The target, a cupin domain-containing protein from Aurantimonadaceae: MKASLSDVLARLLKPSPDSEPADGAEAFAHGSMSLRGCLPKAGHPQTLDQDAIYLVATGHCELMQADDTTALKAGDAVFVRAGAEHRFETTSEDFSAWLVLWGPAGGEAPALPPSVFAAIDA

The starting design, an 86-residue minibinder: HEEEEEEEEEEMRREVREEVVESMKKYVEKVKDTKDEDMQMQINFMRHFIREIEQVDDEEDAEVLLAIALIVFPLFVKYEAKLASQ

The site lay mostly across the target's β-strands, where Phe28, Met33, Leu35, Ile53, Leu55, Phe79, Trp98, Val100 and Trp102 made a broad hydrophobic surface. Around them were the polar His30, Ser32, Asp51, Arg81 and Glu108. The binder covered this surface with its second and third helices. Every structure and binding outcome here came from computation, with no experiment behind it. Each mutant was made from, and compared with, the best design up to that point, called the parent.

The first mutant combined M41A, N44Q, E52R and I68T, and the modelled interface deteriorated sharply. In the parent, Met41 rested against the target's Asp51, Phe79, Arg81 and Trp102, Glu52 hydrogen-bonded to target Ser32, and Ile68 covered target Met33 and Ser34. The mutant could not be placed reliably. Shrinking two hydrophobic side chains while reversing a charge probably removed too much, though no single mutation could be blamed.

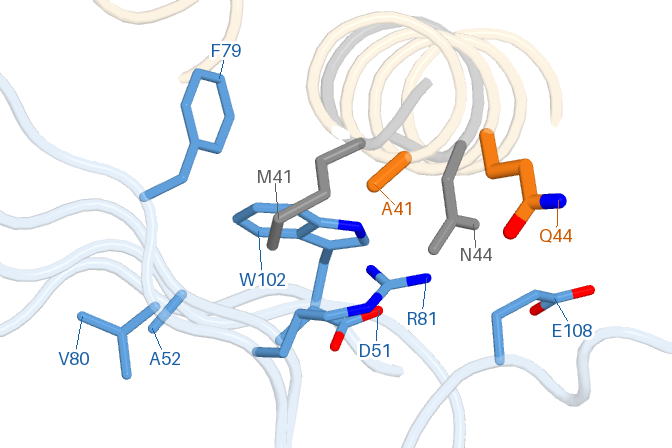
M41A and N44Q overlaid on the parent's pose near Asp51, Phe79 and Trp102, with old side chains gray, new ones orange and target residues blue. Only one of the repeated predictions is pictured each time, with dashes for its possible hydrogen bonds; a bond that most other predictions lack is treated as absent in the text.

M41E alone was computed to be unfavorable and left no trustworthy pose. Glutamate at this helix 2 position would put a negative charge beside the target's Asp51 and two aromatic rings, likely a poor substitute for the flexible, nonpolar methionine.

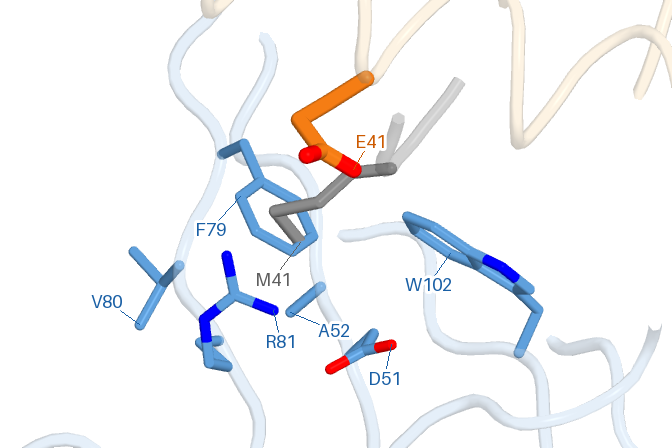
M41E beside target Asp51, Phe79, Arg81 and Trp102.

With N44S and A67E, the modelled interface improved. Binder Asn44 had only grazed the target's Trp102 and Glu108, whereas Ser44 hydrogen-bonded to both, suggesting that a short hydroxyl side chain fitted there better than an amide. On helix 3, Glu67 leaned on target Phe28 as alanine had. Both mutations were carried forward.

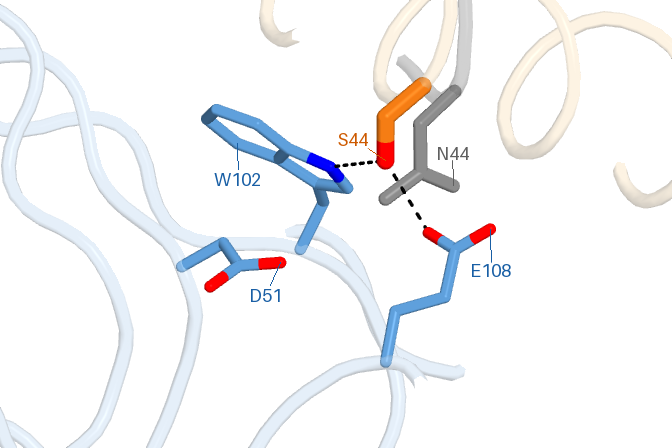
N44S with target Asp51, Trp102 and Glu108.

L65F with L75S was expected to hurt badly, and no dependable pose emerged. The two helix 3 leucines had held separate parts of the target, Leu65 on His30 and Met33, and Leu75 on Leu55. The ring may have crowded the first spot, or serine may have left the second uncovered.

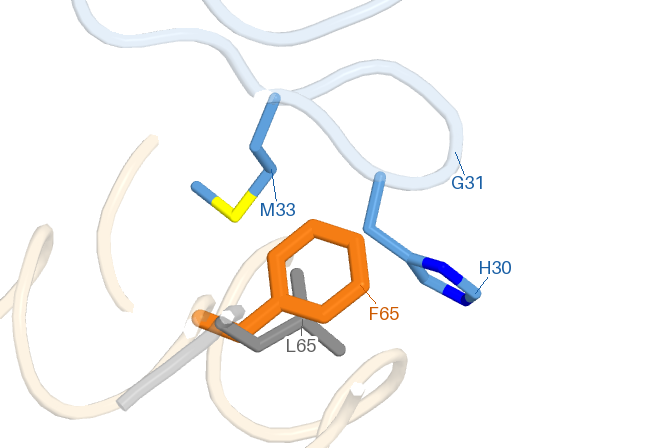
L65F overlaid on the parent's pose near target His30, Gly31 and Met33.

Pairing F45W with E52K was computed to be very unfavorable. The binder's Phe45 had nestled among target Met33, Val100 and Trp102, where tryptophan might be too large. Lysine, meanwhile, could not accept hydrogen bonds from target Ser32 as Glu52 could. With the mutant's placement uncertain, both explanations remained guesses.

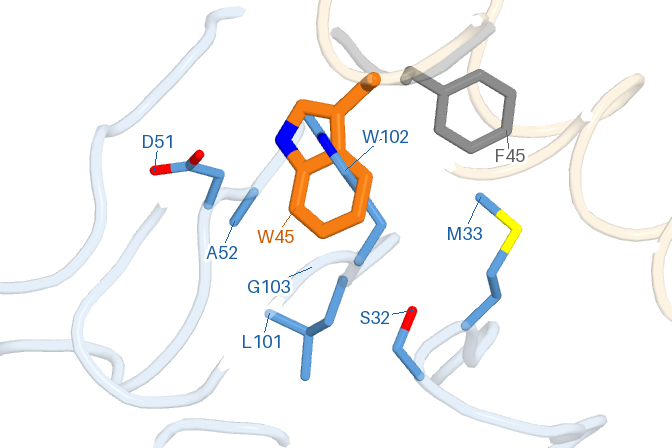
F45W overlaid on the parent's pose near target Met33, Asp51 and Trp102.

The modelled interface deteriorated severely under S44K, I68T, V72L and L75D, with no reliable pose. These mutations removed the binder's hydrogen-bonding serine and made helix 3 more polar where it had faced the target's Phe28, Met33 and Leu55. Burying aspartate against a leucine would probably be costly, while any effect of the milder V72L was hidden by the rest.

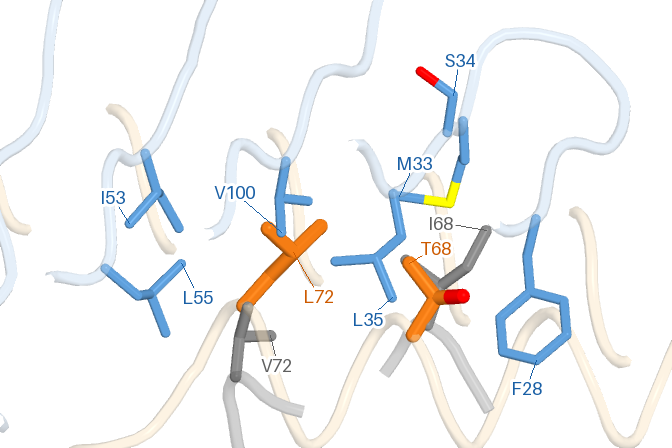
I68T and V72L overlaid on the parent's pose near target Phe28, Met33, Ile53 and Leu55.

A mutant carrying D38S, F45L, E52N and L65P was expected to hurt greatly and could not be positioned with confidence. It altered one contact with the target's Phe79 and three with its Met33. Proline, lacking a backbone NH, may also have disrupted helix 3.

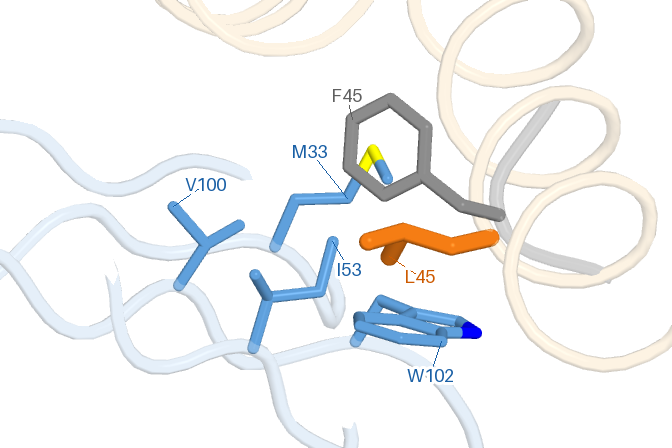
F45L overlaid on the parent's pose near target Met33, Ile53, Val100 and Trp102.

V56Q plus I68L was computed to be unfavorable. Gln56, in a binder loop, gained a hydrogen bond to target His30. However, Leu68 gave up isoleucine's contacts with target Phe28, Met33 and Ser34 and merely brushed Leu55 and Val100. Binder Glu52 also lost its bonds to target Ser32. Since leucine and isoleucine are similarly hydrophobic, side-chain shape may have mattered here.

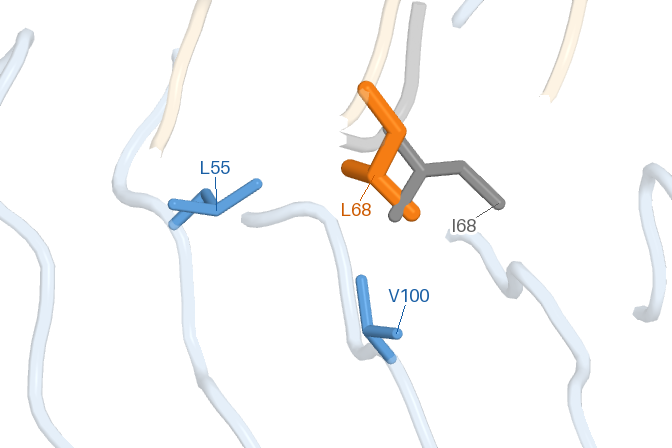
I68L near target Leu55 and Val100, with the parent overlaid on the mutant's pose.

The reversion E67A left the modelled interface about the same, and the parent kept Glu67. Alanine no longer made steady contact with target Phe28, at little apparent cost. Because this mutant was simply the starting design plus N44S, it pointed to Ser44 as the source of the earlier gain.

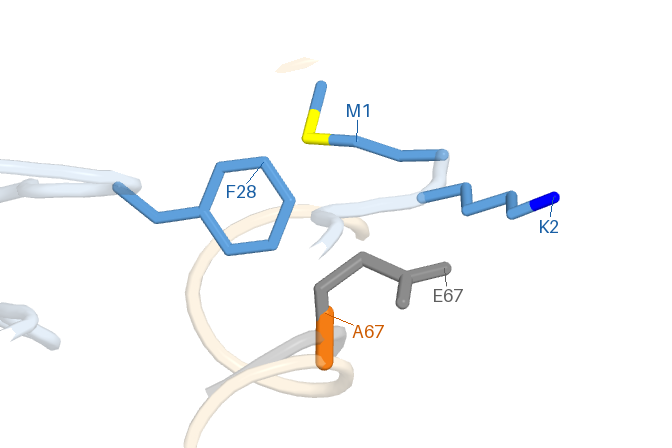
E67A near target Met1, Lys2 and Phe28.

E52D with V64A was expected to make little difference and was not retained. The shorter Asp52 lost the hydrogen bonds to target Ser32. Where Val64 had touched the target's Phe28, Ala29 and His30, alanine reached only Phe28. The Ser32 bonds therefore seemed dispensable, at least with an acidic residue still in place.

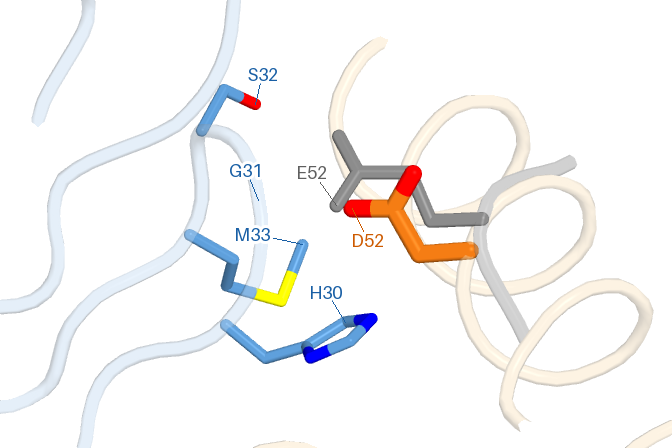
E52D beside target His30, Gly31, Ser32 and Met33.

When I68Y and F76M were introduced, the modelled interface deteriorated. Tyr68 kept isoleucine's partners, reached target Leu35 and hydrogen-bonded to the backbone of target Ser34. Met76, though, hardly met the target's Ile53 and Phe79, which phenylalanine had covered, and binder Leu65 came off target Met33. Either losing one ring or accommodating the other could have outweighed the new contacts.

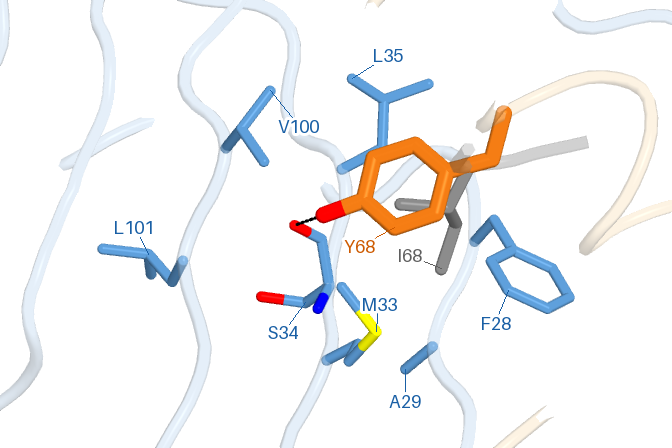
I68Y among target Phe28, Met33, Ser34 and Leu35.

On its own, V64A was computed to be roughly neutral, so the parent stood. Alanine again kept target Phe28 while releasing Ala29 and His30, implying that valine's extra bulk contributed little.

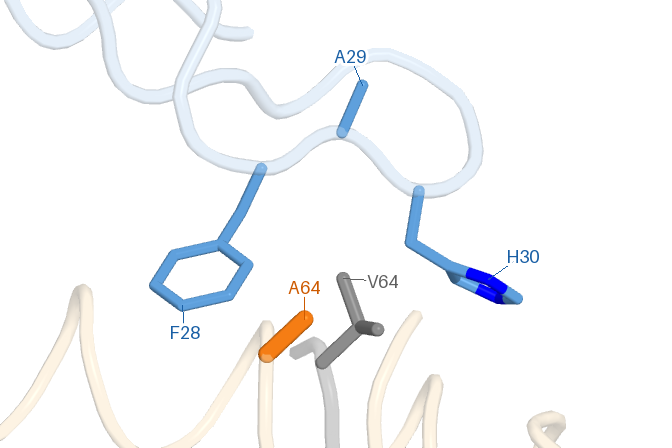
V64A next to target Phe28, Ala29 and His30.

M41Y together with V72Y was expected to hurt. Tyr41 retained methionine's contacts and added a hydrogen bond to target Asp51, while Tyr72 met target Phe79 instead of Ile53 and Leu55. The binder shifted, gaining a salt bridge from its Asp38 to target Arg81 but losing the bond from its Ser44 to target Trp102. The larger rings may have pushed the helices out of a better fit.

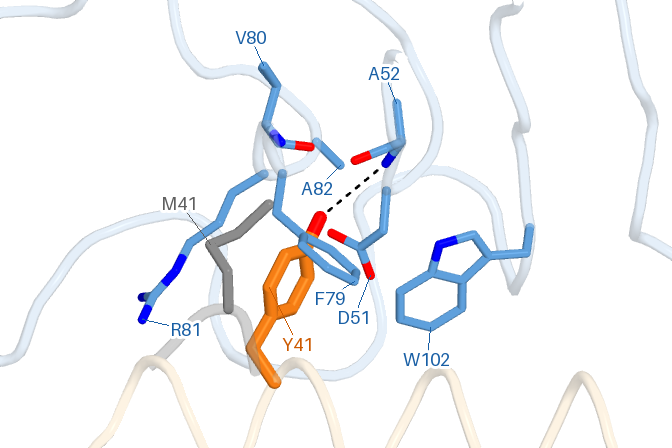
M41Y beside target Asp51, Phe79, Arg81 and Trp102.

The combination of D38E, V64E, I71K and L75Q was computed to be strongly unfavorable and yielded no credible pose. Three nonpolar helix 3 residues, whose target partners included Phe28, Leu35 and Leu55, became charged or polar. That surface probably offered little to repay stripping water from such groups.

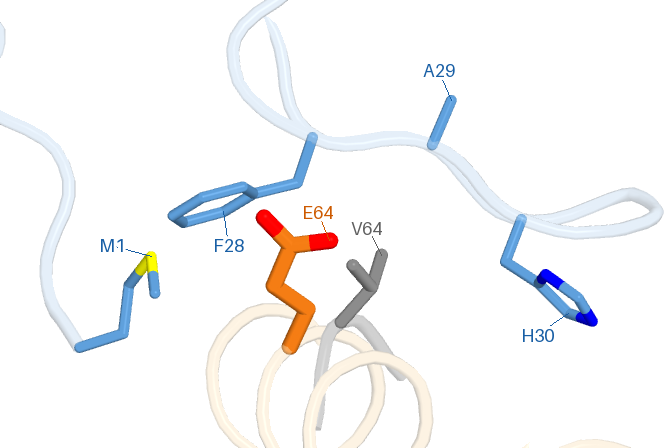
V64E overlaid on the parent's pose near target Phe28, Ala29 and His30.

The single mutation I71L was expected to help, and it entered the parent. Ile71 had contacted only Leu35 on the target, but Leu71 also reached Leu55 and Trp98. Branching farther from the backbone apparently filled this hydrophobic patch better, even though binder Phe76 lost touch with target Ile53.

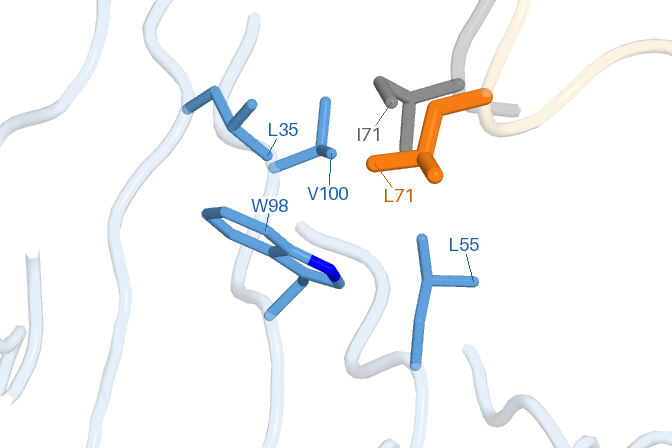
I71L among target Leu35, Leu55, Trp98 and Val100.

With D38Q, V56A, V64G and F73Y, the modelled interface improved, and all four were kept. Gln38 stayed on target Phe79, Ala56 and Gly64 largely withdrew from the target's His30 and Phe28 region, and position 73 had no steady contact before or after. The new contacts arose elsewhere: binder Glu37 formed a salt bridge with target Arg81, and binder Glu52 traded its bond to the target's Ser32 side chain for one to His30. Smaller side chains may have let the binder settle differently, but the contacts did not single out a cause.

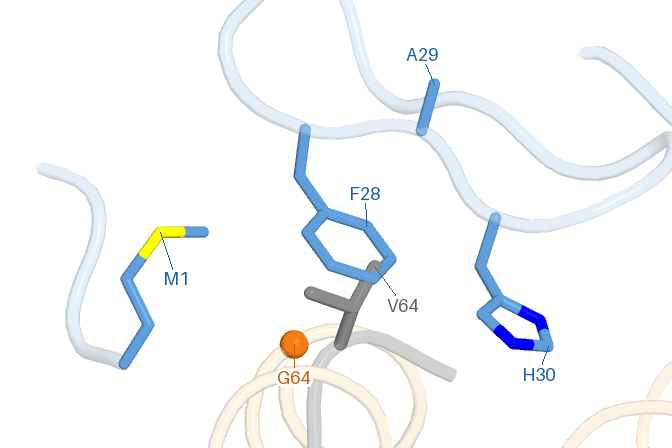
V64G next to target Met1, Phe28, Ala29 and His30.

That mutant was the best design overall. It carried D38Q, N44S, V56A, V64G, A67E, I71L and F73Y, and its confidently predicted interface was computed to be far more favorable than the starting one.

Its sequence: HEEEEEEEEEEMRREVREEVVESMKKYVEKVKDTKDEQMQMQISFMRHFIREIEQADDEEDAEGLLEIALLVYPLFVKYEAKLASQ

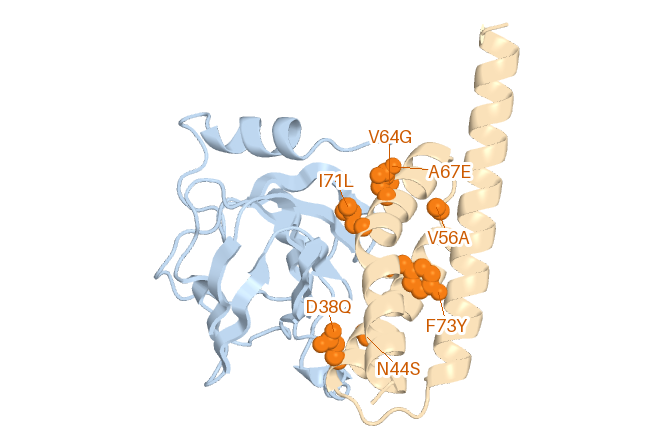
The final complex, with the target pale blue, the binder pale orange and side chains that differ from the start as orange spheres.

Against this target, the predictions favored a closely fitted hydrophobic face bordered by polar contacts. On binder helix 2, that meant flexible, nonpolar Met41 and aromatic Phe45 against the target's Trp102 and its neighbors. Beside them, small Ser44 bonded to target Trp102 and Glu108, His48 also bonded to Glu108, and acidic Glu37 paired with target Arg81. On helix 3, aliphatic Leu65, Ile68, Leu71 and Val72 covered the strands, with Phe76 on target Phe79. The clearest individual evidence supported serine at 44 and leucine at 71, while position 64 tolerated small residues, 67 took alanine or glutamate, and 52 accepted either acid.

The predictions disfavored a negative charge at binder position 41. With less certainty, because the mutations came in groups, they also argued against polar residues at 68, 71 and 75, positive charge at 52, proline within helix 3, and larger rings on the contact face. An extra hydrogen bond was not enough to improve the modelled interface when existing packing was disturbed along with it.